# Nanobody substitutions against an Asn/Gln amidotransferase domain

The target is an Asn/Gln amidotransferase domain-containing protein from Pentapetalae.

Target sequence: MILNLNPQELAELIASIKGGTISGKIGKEILFELIAKGGTVKGLIEEKNLVQIVDPAEIEKMVDKVLTENPKQLEQFRAGKTKIQGFFAGQVMKISKGKANPGLLNKILQQKLNATS

Starting nanobody, numbered sequentially along the chain: QVQLQESGGGLVQAGGSLRLSCAASRSSINDSQVNWYRQPPGMQRELVATILSNGEGFHADSVKGRFTISRDRARNTVYLQMNSLKPEDTGVYYCNALVPDPRTKLIDDYWGQGTQVTVSS

Co-folded model of the target and the binder:
Amino acid sequence: MILNLNPQELAELIASIKGGTISGKIGKEILFELIAKGGTVKGLIEEKNLVQIVDPAEIEKMVDKVLTENPKQLEQFRAGKTKIQGFFAGQVMKISKGKANPGLLNKILQQKLNATS
Amino acid sequence: QVQLQESGGGLVQAGGSLRLSCAASRSSINDSQVNWYRQPPGMQRELVATILSNGEGFHADSVKGRFTISRDRARNTVYLQMNSLKPEDTGVYYCNALVPDPRTKLIDDYWGQGTQVTVSS
Repeated sequence: MILNLNPQELAELIASIKGGTISGKIGKEILFELIAKGGTVKGLIEEKNLVQIVDPAEIEKMVDKVLTENPKQLEQFRAGKTKIQGFFAGQVMKISKGKANPGLLNKILQQKLNATS
Repeated sequence: QVQLQESGGGLVQAGGSLRLSCAASRSSINDSQVNWYRQPPGMQRELVATILSNGEGFHADSVKGRFTISRDRARNTVYLQMNSLKPEDTGVYYCNALVPDPRTKLIDDYWGQGTQVTVSS
């Protein structure tokens, strides 16, 4: 194995993890690829399409889509079956292909599901 | 009707590891979304991790990088591997299966009894 680790790229990787651009798990994948093949952190993030969605407006749009597309389950929730809230989070993660920030997603979802109280 | 049984909880020192199991019986949960929740002392129950029917999982920010949800389809079981445990992780952990009716698509929610996790400093 040829080592291609550039200290500047390692620092960029750490900054991307701390800044929330990528998860720690994704950061380990990128580190492994930097060591094996070289390249840049930004290039590998773009190539692998690994950036988390952290824009609240974009996540809110996805939440609205999920609620619109699942009216029966929304009716269940609004009728008192609030223990199915996790279903909606799962649907947003599915349409975002795992990229939606989970903490922000859950916050926005709680706000949207409970807004009519 | 699905029955869920959590196991694997206990007392562990900070920095330690535990693996929680959610074993399902009477019906398969392999095509169901399964969630792990936790309830810290005196606090509301919070979502920790989710695994979708296709095997894709995601985790709350507070546990990302430390906890991993996974599924063993042959054993009809979902796991939560918890590494680098902190006292803040203390609480009762609940397994939740969200099972759609194949015809109506209405969701039935099933819960285990919970398993206590206590992380000492």

All structures and binding changes here are computational predictions, not measurements.

## 1. Candidate p.Leu98Gln

With p.Leu98Gln in CDR3, the nanobody is a poorer predicted binder than the starting design, which remains the running best. Leucine lies against target Ile84, Gly86 and Phe87. Glutamine keeps the last two and hydrogen-bonds to the Phe87 backbone, but the pose shifts. Binder Gln33 gains hydrogen bonds, while binder Leu52 and Trp111 lose contact with target Gly90 and Lys83, respectively. The new polar bonds apparently do not repay the lost packing.

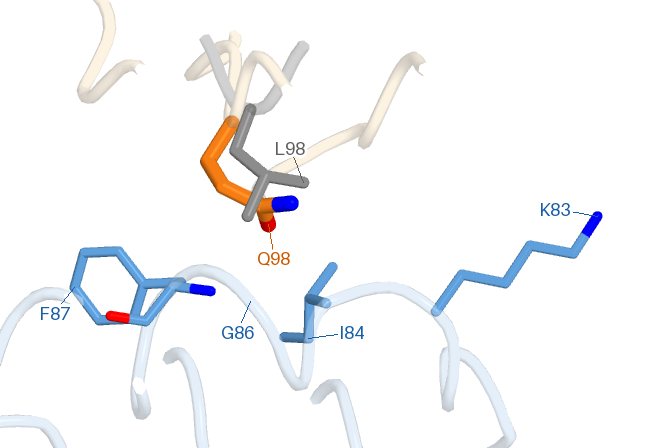
The p.Leu98Gln substitution, with the old side chain in gray, the new in orange, and target Lys83, Ile84, Gly86 and Phe87 in blue. The close-ups each come from a single predicted structure, whose polar contacts are dashed; some don't hold up in repeat predictions, and the text doesn't count them.

## 2. Candidate p.Lys105Tyr

The CDR3 substitution p.Lys105Tyr is expected to hurt binding and is dropped. The backbone of Lys105 hydrogen-bonds to target Gln73, whereas tyrosine only grazes that residue. Binder Leu98 also loses target Ile84. A side-chain change can thus cost a backbone bond, perhaps by altering how the loop sits.

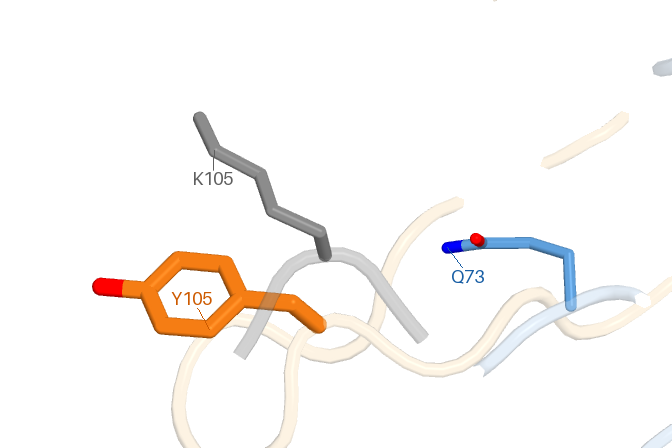
The p.Lys105Tyr substitution beside target Gln73.

## 3. Candidate p.Asn96Tyr

Also in CDR3, p.Asn96Tyr comes out far behind in the prediction and is discarded. Asparagine has no consistent target contact, and tyrosine adds a hydrogen bond to the backbone of target Lys83. The contacts do not explain the setback.

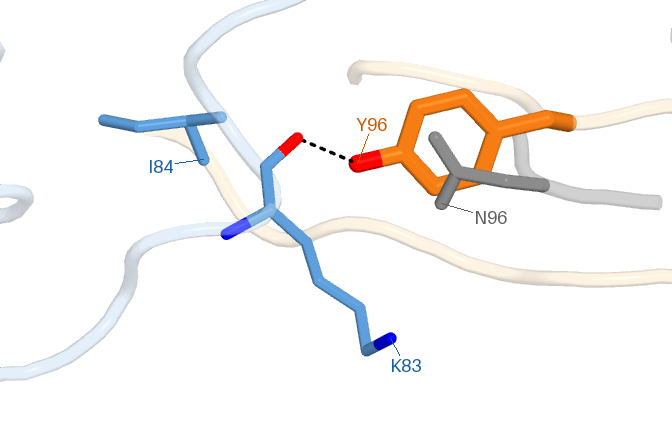
The p.Asn96Tyr substitution near target Lys83 and Ile84.

## 4. Candidate p.Phe58Asn

In CDR2, p.Phe58Asn is greatly inferior by the score, so the starting design stands. Phenylalanine covers target Gly90 and Met93. Asparagine meets Met93 and Lys94 instead, and binder Asp109 gains packing against target Lys83. A polar amide may be a poor partner for the nonpolar methionine.

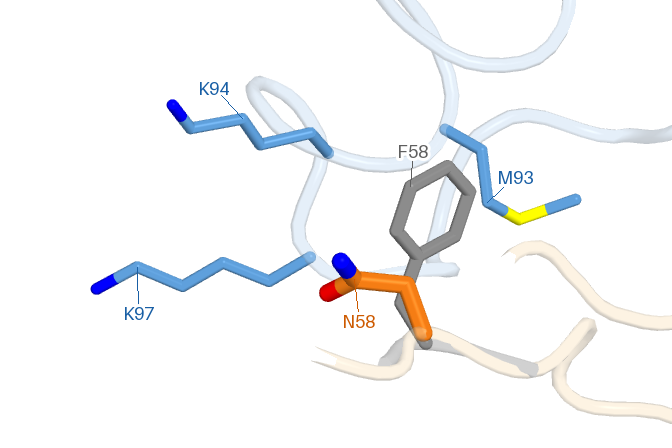
The p.Phe58Asn substitution near target Met93, Lys94 and Lys97, with the old binder overlaid on the new pose.

## 5. Candidate p.Phe58Pro

At the same position, p.Phe58Pro is a better predicted binder and becomes the running best. The pose shifts, and proline rests against target Lys97 and Gly98 rather than Gly90 and Met93. Binder Thr50 and Ala60 now reach target Met93, and binder Leu47 meets target Asn106. In exchange, binder Leu98 and Leu106 lose target Ile84 and Lys72, respectively.

The aromatic ring is therefore dispensable. The gain plausibly comes from reseating the nanobody so that other residues cover the methionine.

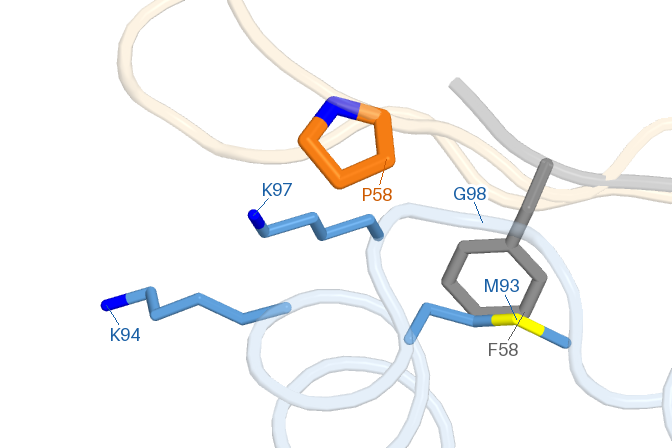
The p.Phe58Pro substitution near target Met93, Lys97 and Gly98, with the old binder overlaid on the new pose.

## 6. Candidate p.Asp109Trp

Added to the Pro58 design, p.Asp109Trp in CDR3 is expected to hurt greatly and is not kept. Aspartate forms a salt bridge with target Lys81 and lies against target Lys83. Tryptophan removes the negative charge and adds bulk, either of which could matter. The model cannot place this variant reliably, so its contacts are unknown.

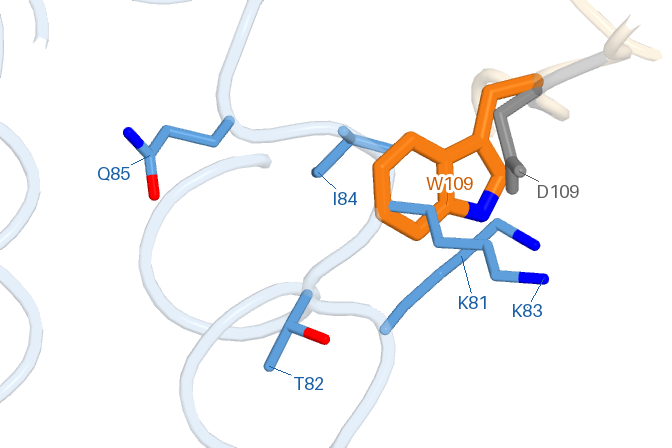
The p.Asp109Trp variant overlaid on the earlier pose, near target Lys81 and Lys83.

## 7. Candidate p.Asn35Arg

The CDR1 substitution p.Asn35Arg gives a much poorer predicted binder and is set aside. Asparagine only brushes target Gly86, and with arginine no dependable binding arrangement emerges. A light contact need not mean spare room: a long, charged side chain may not fit so close to the target helix.

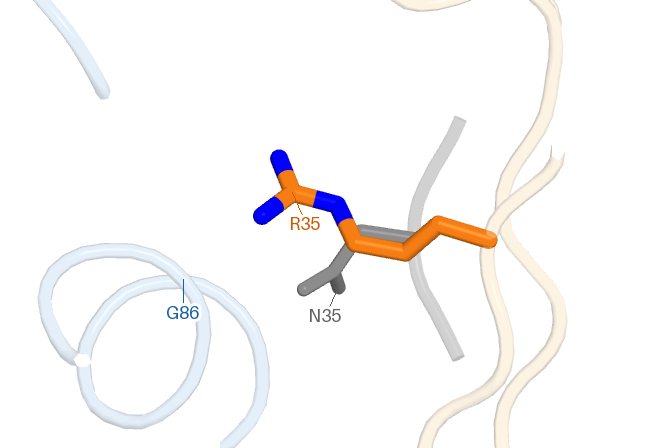
The p.Asn35Arg substitution beside target Gly86.

## 8. Candidate p.Leu106Arg

The prediction puts p.Leu106Arg, in CDR3, far behind the running best, which is unchanged. Leucine leans on target Gln76, while the arginine variant has no trustworthy pose. Leucine may provide a compact nonpolar contact that a flexible, charged side chain cannot reproduce.

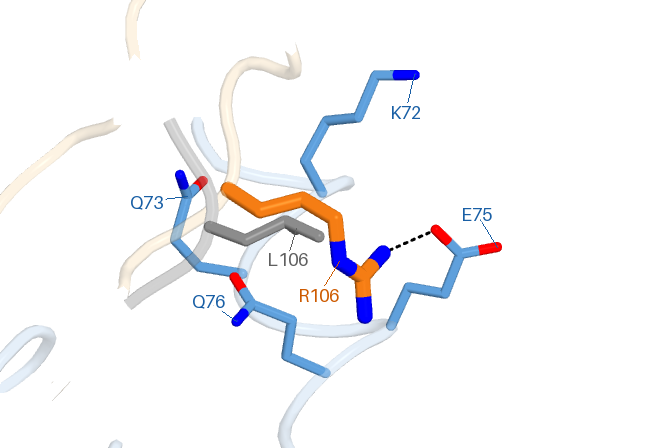
The p.Leu106Arg substitution near target Lys72, Gln73, Glu75 and Gln76.

## 9. Candidate p.Ile107Phe

By the score, the CDR3 substitution p.Ile107Phe is markedly inferior, and it goes no further. Isoleucine nestles among target Gln73, Ile84 and Phe87, and its backbone hydrogen-bonds to target Gln76. With phenylalanine, the placement of the nanobody is uncertain. Both residues are hydrophobic, so the size or shape of the ring is the likely problem.

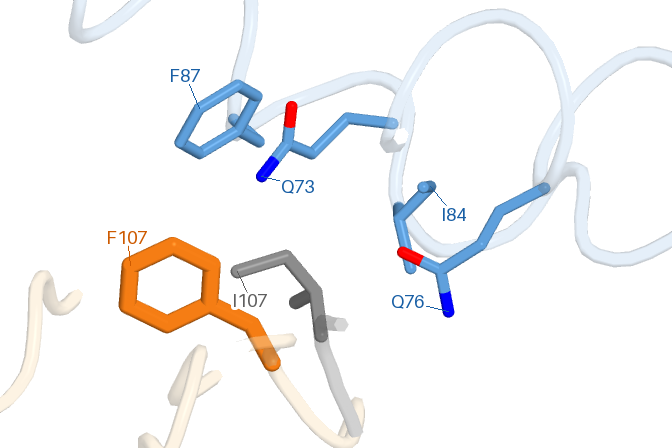
The p.Ile107Phe variant overlaid on the earlier pose, among target Gln73, Gln76, Ile84 and Phe87.

## 10. Candidate p.Asp109Tyr

Back at binder position 109, p.Asp109Tyr is predicted to weaken binding severely, so aspartate stays. Tyrosine cannot form the salt bridge to target Lys81 and, like tryptophan, yields no reliable pose. Both results suggest that the lysines here favor a small acidic partner, although neither separates charge from size.

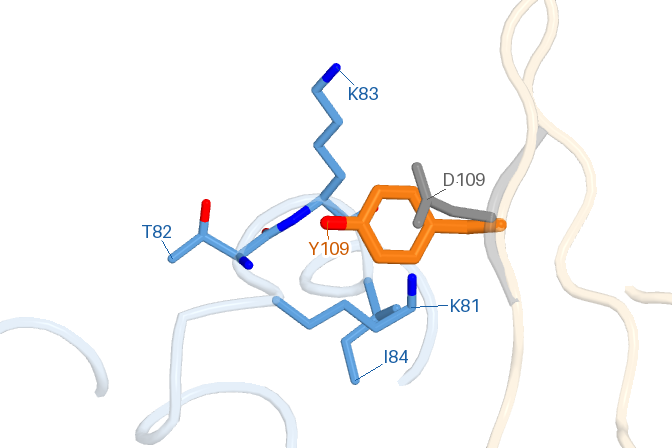
The p.Asp109Tyr variant overlaid on the earlier pose, near target Lys81 and Lys83.

## 11. Candidate p.Leu52Phe

With p.Leu52Phe in CDR2, the design falls far behind in the prediction, and leucine is retained. Leucine sits against target Gly90 and Lys94, whereas the variant cannot be positioned with confidence. Glycine lets a partner approach the helix closely, and a rigid ring may disrupt that fit.

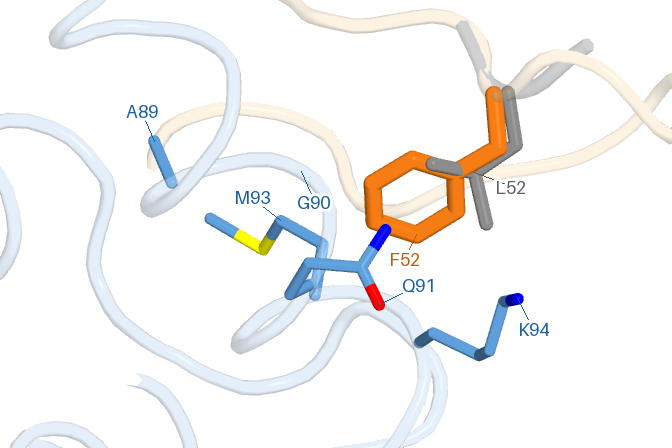
The p.Leu52Phe variant overlaid on the earlier pose, near target Gly90, Met93 and Lys94.

## 12. Candidate p.Gln33Gly

A far poorer predicted binder results from p.Gln33Gly in CDR1, and it is not carried forward. Glutamine hydrogen-bonds to the backbone of target Gly86. Glycine has no side chain to make that bond, and the model settles on no convincing complex. The glutamine may help anchor the nanobody on this helix.

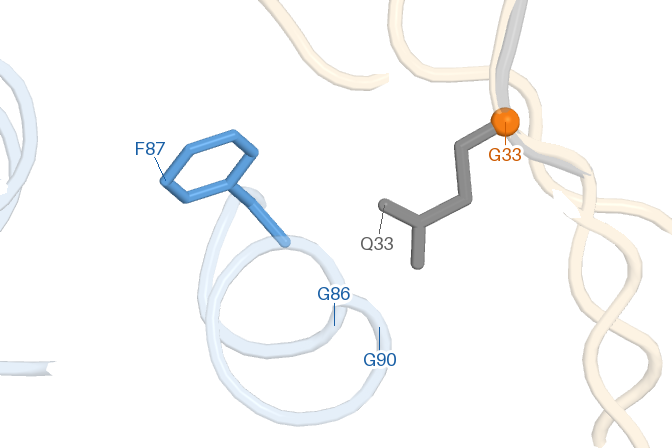
The p.Gln33Gly variant overlaid on the earlier pose, near target Gly86, Phe87 and Gly90.

## 13. Candidate p.Thr50Leu

The CDR2 substitution p.Thr50Leu comes out ahead in the prediction and joins Pro58 in the running best. Threonine touches only target Met93, while leucine spans Ala89, Gly90 and Met93. These residues form a nonpolar patch on the helix. Replacing a short, hydroxyl-bearing side chain with a longer hydrocarbon probably covers that patch more completely.

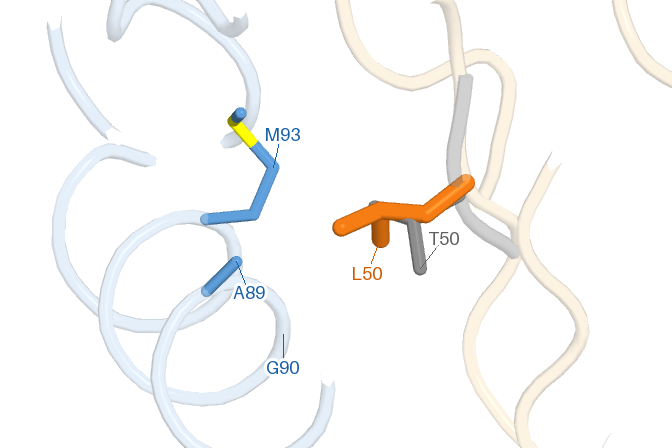
The p.Thr50Leu substitution beside target Ala89, Gly90 and Met93.

## 14. Candidate p.Ile107Val

On the Leu50 and Pro58 background, p.Ile107Val is about level by the score, and isoleucine stays. Valine preserves both the backbone hydrogen bond to target Gln76 and the packing against target Ile84 and Phe87. Binder Asp108 gains a salt bridge with target Lys81, without a clear net benefit. The site seems to tolerate a slightly smaller branched residue much better than an aromatic one.

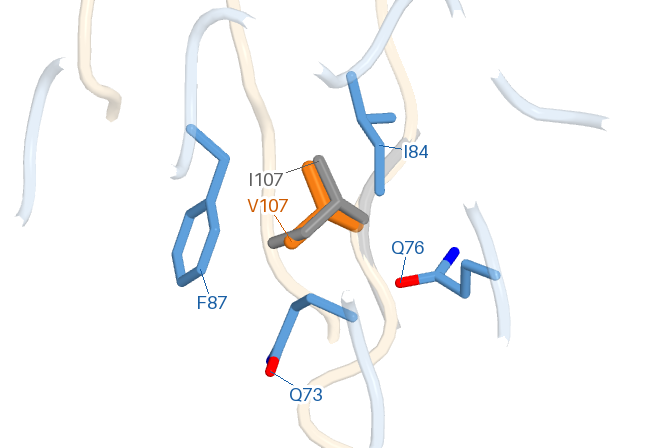
The p.Ile107Val substitution among target Gln73, Gln76, Ile84 and Phe87.

## 15. Candidate p.Gln33Asn

Shortening the CDR1 glutamine through p.Gln33Asn is expected to hurt substantially, and the running best holds. The hydrogen bond to the backbone of target Gly86 disappears, leaving only a faint contact with target Gly90. Asparagine has the same amide but one fewer methylene. Together with the glycine result, this suggests that the position needs reach as well as a hydrogen-bonding group.

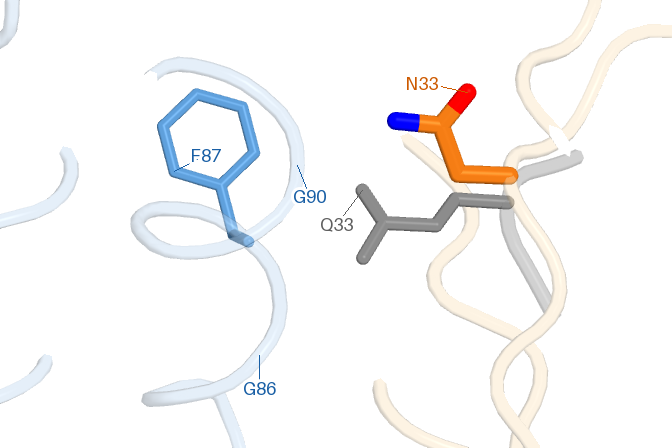
The p.Gln33Asn substitution near target Gly86, Phe87 and Gly90.

## 16. Candidate p.Leu98Arg

In CDR3, p.Leu98Arg is far inferior by the score and is not adopted. Leucine lies against target Gly86 and Phe87. The arginine variant takes a different pose, hydrogen-bonding to the backbones of target Gly98, Lys99 and Ala100 and resting against Lys99. As with glutamine, extra hydrogen bonds accompany a displaced nanobody, suggesting that a nonpolar residue here helps hold the preferred arrangement.

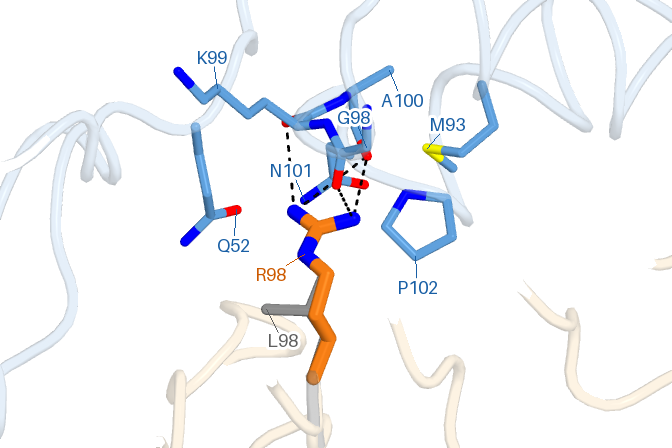
The p.Leu98Arg substitution near target Gly98, Lys99 and Ala100, with the old binder overlaid on the new pose.

## The resulting design

The best design overall is p.Thr50Leu/p.Phe58Pro, a far better predicted binder than the starting nanobody, with a confidently modelled interface.

Final sequence: QVQLQESGGGLVQAGGSLRLSCAASRSSINDSQVNWYRQPPGMQRELVALILSNGEGPHADSVKGRFTISRDRARNTVYLQMNSLKPEDTGVYYCNALVPDPRTKLIDDYWGQGTQVTVSS

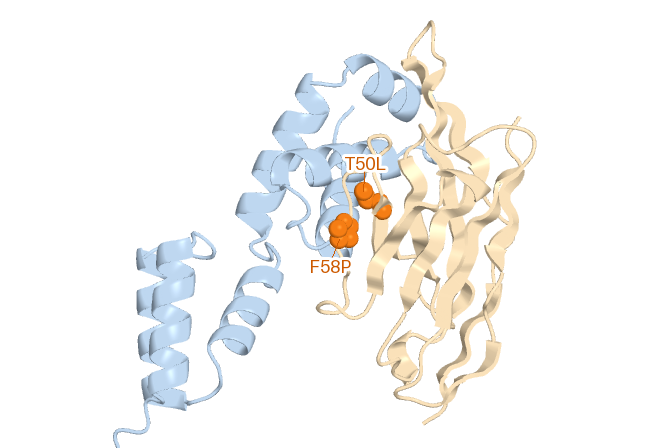
The final complex, with the target in pale blue, the binder in pale orange, and the p.Thr50Leu/p.Phe58Pro side chains as orange spheres.

## What this target wants from a binder

The predictions favor aliphatic side chains along the target helix from Gly86 to Lys94. Binder Leu98 covers Gly86 and Phe87, Leu50 covers Ala89, Gly90 and Met93, and Leu52 meets Gly90 and Lys94. Isoleucine or valine at binder position 107 fits against target Ile84 and Phe87. Proline at binder position 58 seems to help through the overall pose, in which framework Leu47 and Ala60 extend the interface to target Pro102 and Asn106.

The favored polar contacts are specific. Binder Gln33 reaches the backbone of target Gly86. Binder Asp109 pairs with target Lys81 and, with Trp111, flanks target Lys83. The backbones of binder Lys105 and Ile107 bond to target Gln73 and Gln76, respectively, with binder Leu106 resting on the latter.

In the binder, the predictions argue against aromatic replacements at 52, 96, 105, 107 and 109, arginine at 35, 98 and 106, asparagine at 58, and a shorter residue at 33. They also disfavor trading the nonpolar packing of Leu98 for additional hydrogen bonds.